# Shaping a minibinder against RlpA

The target is the endolytic peptidoglycan transglycosylase RlpA from Zhongshania, possibly just one domain of it. The binding site consists mostly of loops, with an aromatic side chain among several arginines.

Target sequence: MIEEPPVVVESGLASYYGDRHHNQKTASGERYRHELKTAAHRTLPLGSYVKVTNQKTGRSVLVRINDRGPFARGRIIDLSKSAFAEIGNTASGLLHVDVQVIE

The starting design, a helical minibinder of 86 residues: GLEELFSLLAKAKSVEEFEEIADQIIEGGFDREELKRLLEQNEPKIIKRMVKLAEQAEDPEKANEAFKEYMAKIYTLIGDYYLKNQ

Modelled complex:
Amino acid sequence: MIEEPPVVVESGLASYYGDRHHNQKTASGERYRHELKTAAHRTLPLGSYVKVTNQKTGRSVLVRINDRGPFARGRIIDLSKSAFAEIGNTASGLLHVDVQVIE
Amino acid sequence: GLEELFSLLAKAKSVEEFEEIADQIIEGGFDREELKRLLEQNEPKIIKRMVKLAEQAEDPEKANEAFKEYMAKIYTLIGDYYLKNQ
């Protein structure tokens, strides 16, 4: 392995942004868009990249942290709708995920 | 002052009280550098309070969405450091 090893694995629930967030500014100043692979996290630096893995299926998506939240016990990350859909079914509302900081 | 408002935010007893105090911070026309400094100093406590208040709220999901909006508004007042530095 040439790259730095993943340092942090955090496990919990992931959800995704609802329609009310469409085109609203995120904490980074960037506007939320469903098609971008982005996410909210309470404490990771804005601009961080993380790999989010669905615990049930092993499917993963890479997202950039551009927002703060969620503010709910047990939910550790809110994914853009496209990012969530890449690793799970949006009809489920929630996924059990592992979050691994890449950069 | 702004220091008192951040202290009150960290002690808010309801979502409604939090929102009222947050609105005063947002609408108060405070100095951007003071906002940045005090947010950085107080953010961990404020985040912890938000999680607790949302858990206790009649509609936890509505509270979570409101708190996201308040965080985005406060960061907007401080400036788009992420975008400007990229």

Binder helices 3 and 4 form the starting interface. Several of their side chains surround target F71, while acidic ones pair with target R20, R73 and R75.

All structures and binding effects here are computed from modelled interfaces, not measured. Each variant is made from the running best and compared with it, and every swap is in the binder.

## Helix 4 and its neighbours

Q: Binder E69, in helix 4, only grazes target Q24, and binder D80, in helix 5, only grazes target K25 and G29. What do E69L and D80A do together?

A: The pair is predicted to improve binding, and both swaps are kept. Binder L69 rests against target H21 and Q24, A80 has no lasting contact, and binder Y75 now reaches target L46. Leucine may cover this patch better than a carboxylate, but neither swap can be credited alone.

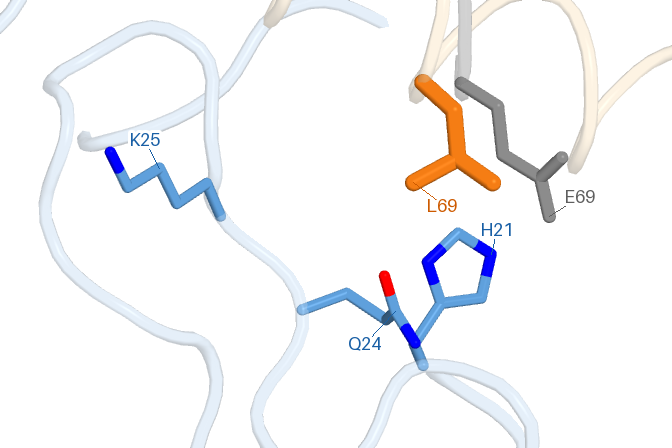
E69L near target H21, Q24 and K25, with the old side chain gray, the new one orange and target residues blue. Throughout, dashed lines are the polar contacts of just the one model drawn; a bond that most other predictions lack is treated as absent in the text.

Q: In the running best, binder E65 in helix 4 leans on target H21. What happens when E65D shortens it?

A: Predicted affinity rises, and D65 is carried forward. It touches target R20 and H21, forming a salt bridge with the first and a hydrogen bond with the second, while binder K68 and L69 lose touch with that histidine. The shorter acid may hold these bonds more steadily, although glutamate also makes them in the starting model.

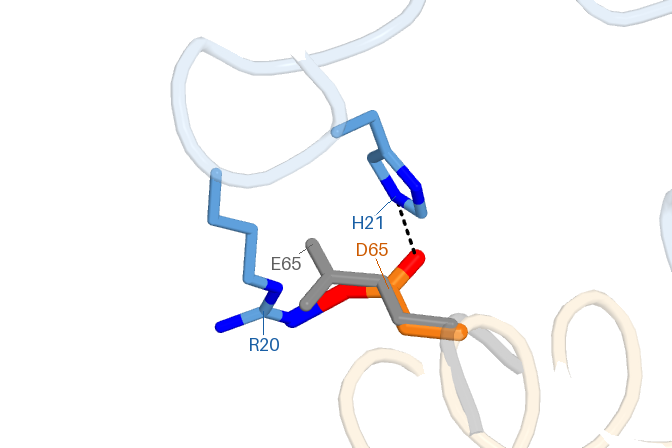
E65D beside target R20 and H21.

Q: Binder N64, in helix 4, sits against target P70 and hydrogen-bonds to the backbone of target F71. How does N64M fare?

A: It ranks far worse and is dropped. The variant cannot be placed reliably on the target, so its contacts are unknown. Methionine is longer and lacks asparagine's amide, which suggests that a compact, hydrogen-bonding side chain matters here.

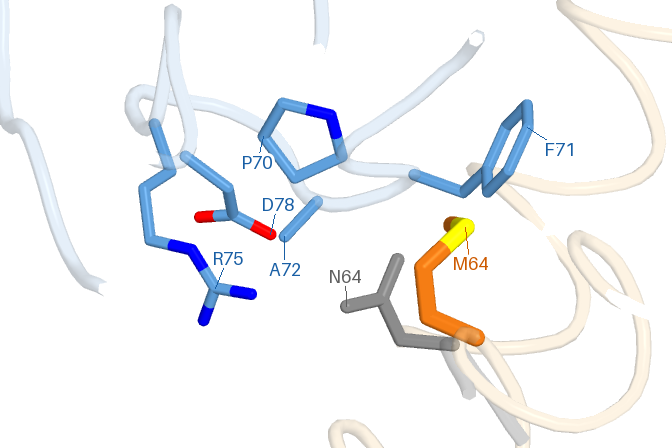
N64M, with the variant laid onto the earlier pose, near target P70, F71, R75 and D78.

Q: Further along helix 4, binder T76 just brushes target K25. What does T76N bring?

A: This variant outperforms in silico and becomes the running best. Binder N76 hydrogen-bonds to the backbone of target T26 and G29, probably because its amide reaches further than threonine's hydroxyl. Elsewhere, binder K68 gains contact with target H21 and G69, and binder E55 with target R73, while binder E43 and M71 let go of target R68.

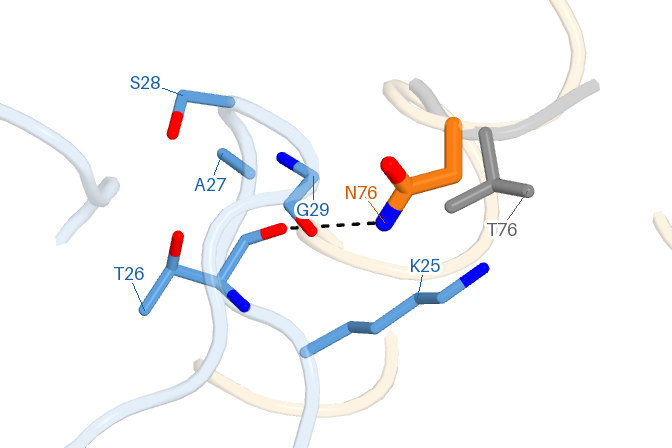
T76N beside the target stretch from K25 to G29.

## Helix 3, facing target F71 and R73

Q: Binder M50 is among the side chains around target F71. What if M50A trims it to a methyl group?

A: Predicted binding is unchanged, so M50 stays. Binder A50 still touches the ring. With binder I47, V51, F67 and M71 also surrounding it in the starting model, methionine's extra length may be dispensable.

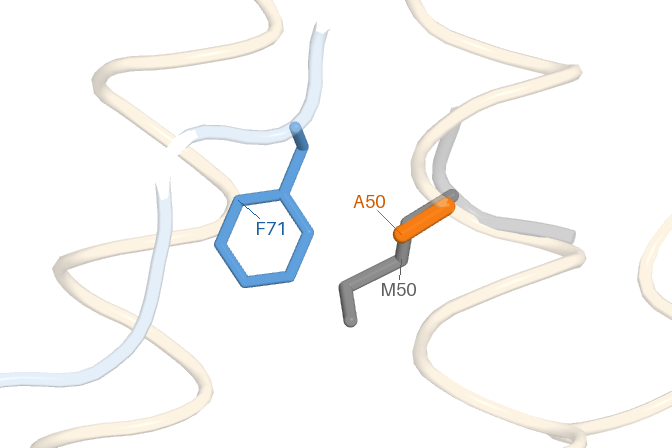
M50A beside target F71.

Q: Binder E55 lies against target R73 and forms a salt bridge with it. What follows from E55R?

A: Predicted affinity falls sharply, and the swap is discarded. Binder R55 puts a positive charge close to target R73, so an attraction is likely replaced by repulsion. Binder E43 regains a salt bridge with target R68, evidently without making up the loss.

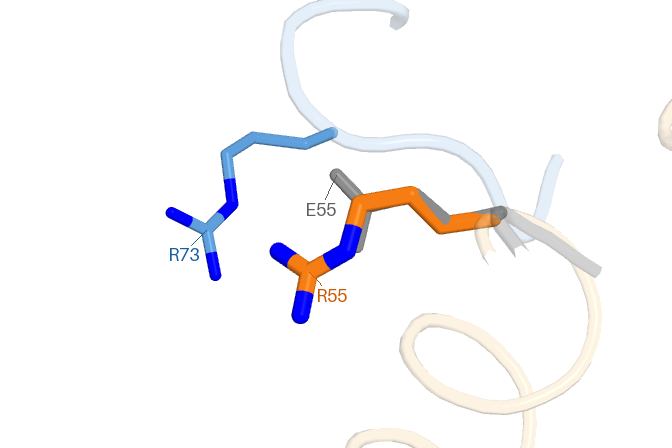
E55R beside target R73.

## Helix 5 and the return to helix 4

Q: Binder K84, in helix 5, has no consistent partner on the target. Does K84L change anything?

A: The variant ranks about the same and is not kept. Binder L84 does meet target L46, but this nonpolar contact at the edge of the interface seems to add little.

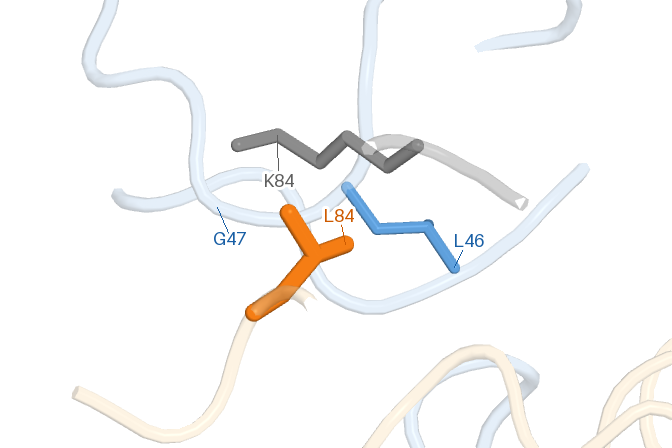
K84L near target L46 and G47, with the old binder laid onto the new pose.

Q: Binder Y81, also in helix 5, makes no regular contact with the target. What is the effect of removing its hydroxyl with Y81F?

A: Predicted binding holds level, and tyrosine remains. Binder F81 does not engage the target either, so the hydroxyl apparently has no role at the interface.

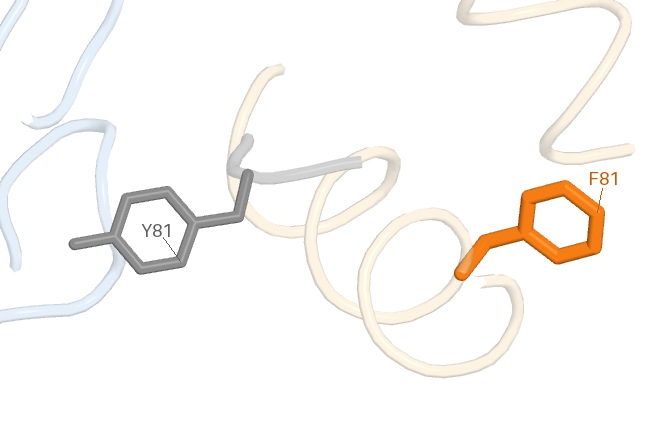
Y81F, with the old binder laid onto the new pose and no target residue close enough to draw.

Q: In helix 4, binder N64 touches target P70 and bonds to the target F71 backbone, while binder A72 rests on target T26. How do N64L and A72Q fare together?

A: They are predicted to impair binding severely, and neither is kept. No trustworthy bound arrangement emerges. Leucine, like methionine, cannot make the side-chain hydrogen bond, but the larger glutamine might also crowd target T26, and the effects cannot be separated.

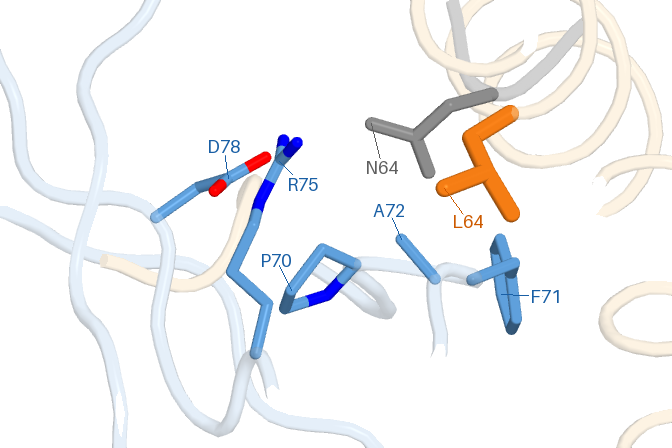
N64L, with the variant laid onto the earlier pose, near target P70, F71, R75 and D78.

Q: Binder A80, in helix 5, has no lasting contact with the target. What does the larger side chain of A80L do?

A: In silico it performs much like the running best, which keeps A80. Leucine finds no stable partner either, so added bulk here seems to go unused.

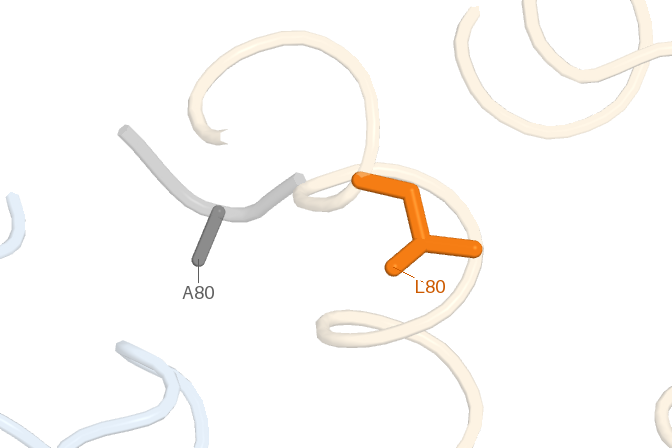
A80L, with the old binder laid onto the new pose and no target residue close enough to draw.

Q: Binder L69 covers target H21 and Q24, whereas binder A80 stays clear of the target. What comes of L69D with A80V?

A: Predicted binding is reduced, and both swaps are set aside. Neither new residue holds a contact, and binder K68 slips off target H21. Since leucine at binder position 80 makes little difference, losing L69 is the likelier cause, though this variant does not isolate it.

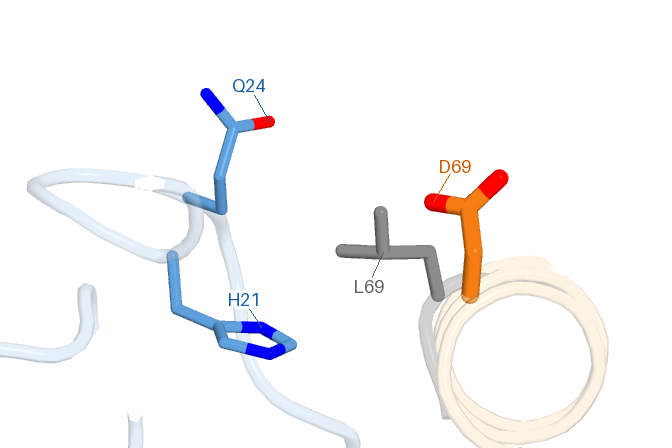
L69D near target H21 and Q24.

## Charged and polar positions in helices 3 and 4

Q: Binder E55 offers target R73 both close contact and an opposite charge. How does the nonpolar swap E55I compare?

A: It underperforms in silico by a wide margin, so E55 stays. Binder I55 still lies against target R73, but the salt bridge is gone and binder V51 loses that arginine. With both a positive and a neutral replacement faring badly, the negative charge appears to be what counts.

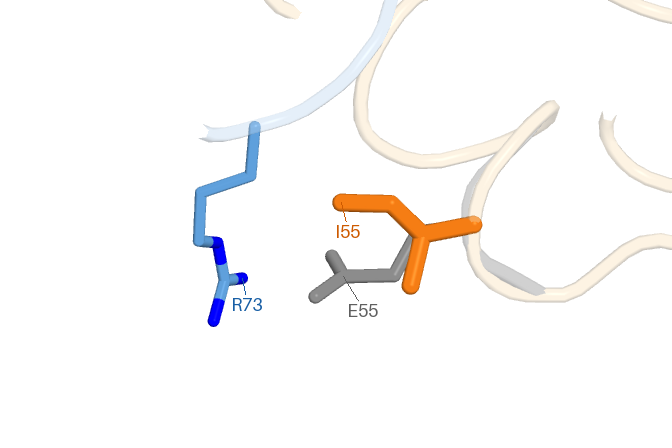
E55I beside target R73.

Q: In helix 4, binder K68 touches target H21, G69 and F71 and forms a salt bridge with target D78. Binder Y75 touches target A27, L46 and R68, hydrogen-bonding to that arginine. What happens with K68E plus Y75S?

A: The variant ranks far worse and is abandoned. Its position on the target is too uncertain to read contacts from. Glutamate would presumably repel target D78, and serine would leave the ring's space empty, so either or both could be responsible.

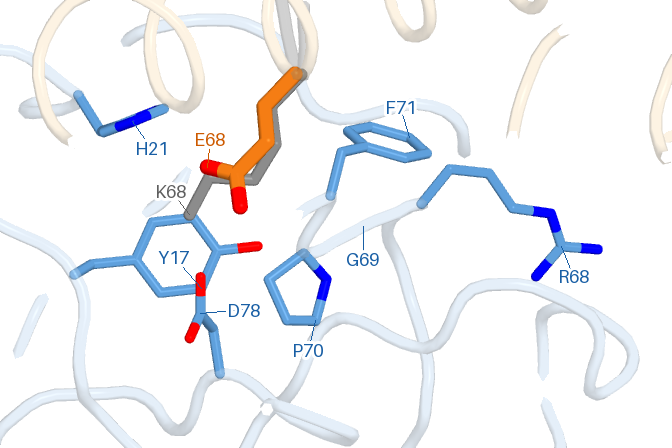
K68E among target Y17, H21, R68, G69, P70, F71 and D78.

Q: Binder N76 hydrogen-bonds to the backbone of target T26 and G29. Where does N76M leave the design?

A: Predicted affinity falls, and asparagine is retained. Binder M76 lies against target K25 and G29 without those bonds, while binder K68 and L69 lose target H21. Both threonine and methionine trail asparagine, suggesting that this stretch rewards a well-placed amide more than added bulk.

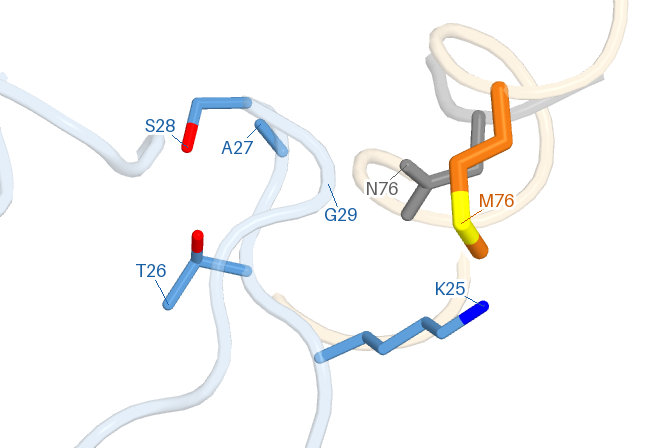
N76M beside the target stretch from K25 to G29.

Q: Binder E61, in helix 4, forms a salt bridge with target R75. What does shortening it with E61D do?

A: Predicted binding is essentially unchanged, and E61 stays. Binder D61 makes the same salt bridge, perhaps because the flexible arginine can meet an acid of either length.

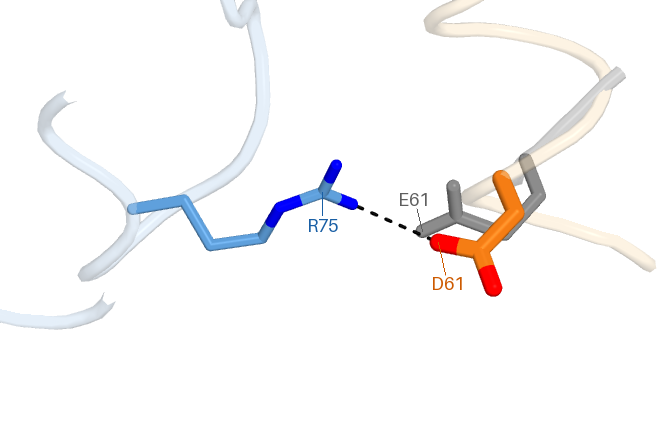
E61D beside target R75.

Q: Binder N64 touches target P70 and bonds to the target F71 backbone, and binder Y75 spans target A27, L46 and R68. What is the result of N64D with Y75R?

A: Predicted binding is greatly reduced, and the pair is rejected. Binder D64 keeps the backbone bond and pairs with target R75, but sits near the negative target D78. Binder R75 touches target T26 and A27 and pairs with target D67, but gives up the tyrosine's contacts with target L46 and R68. Binder K68 also ends up near the positive target R75. Repulsion and lost packing may outweigh the new salt bridges, though neither swap can be singled out.

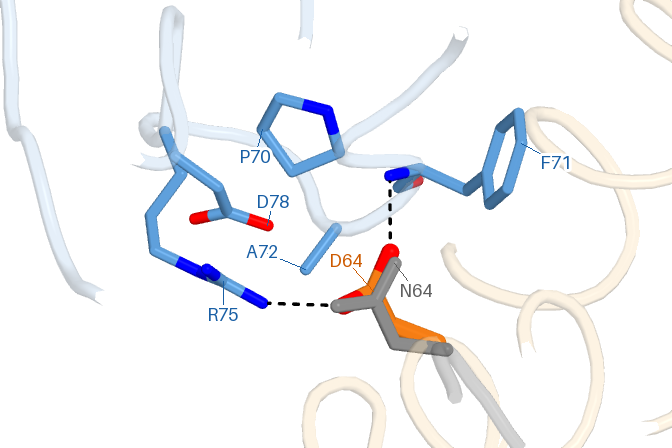
N64D near target P70, F71, R75 and D78.

Q: Binder L77, in helix 4, has no regular contact with the target. What does L77A do?

A: It is predicted to improve binding and is kept. Binder A77 has no regular contact either, so the contacts do not explain the gain.

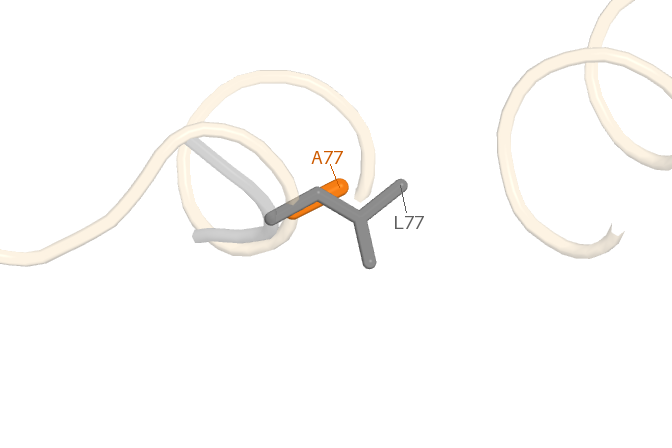
L77A, with no target residue close enough to draw.

## The whole interface

The L77A variant is the best design overall. It carries E65D, E69L, T76N, L77A and D80A, ranks far better than the start, and has a confidently predicted interface.

Final sequence: GLEELFSLLAKAKSVEEFEEIADQIIEGGFDREELKRLLEQNEPKIIKRMVKLAEQAEDPEKANDAFKLYMAKIYNAIGAYYLKNQ

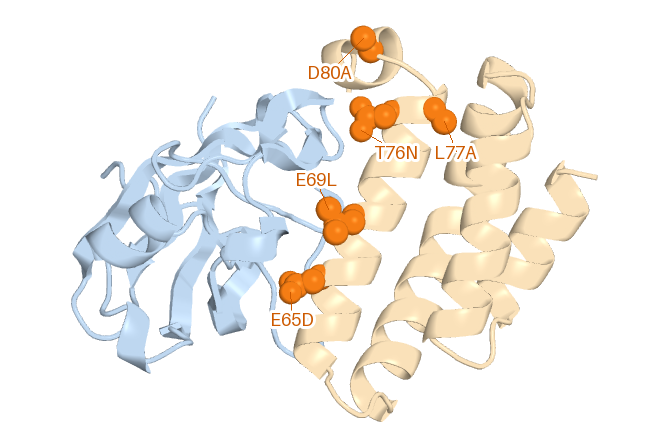
The final complex, with the target pale blue, the binder pale orange and side chains that differ from the start as orange spheres.

So what does this target want? The predictions favor a nonpolar cradle for target F71, built from binder I47, M50, V51, F67 and M71, with alanine tolerated at binder position 50. They favor acids facing the target's arginines: binder E55 for R73, either acid at binder position 61 for R75, and binder D65 for R20 and nearby H21. Asparagine is preferred at binder positions 64 and 76, where it bonds to the target backbone.

On evidence from paired swaps only, the predictions also favor binder K68 opposite target D78, binder L69 over target H21 and Q24, and binder Y75 against target A27, L46 and R68. Alanine is preferred to leucine at binder position 77 for unclear reasons, while the single swaps at binder positions 80, 81 and 84 make little difference.

The modelled results argue against removing the acid that faces target R73, replacing either backbone-bonding asparagine with a nonpolar side chain, or placing like charges together, even when new salt bridges form nearby.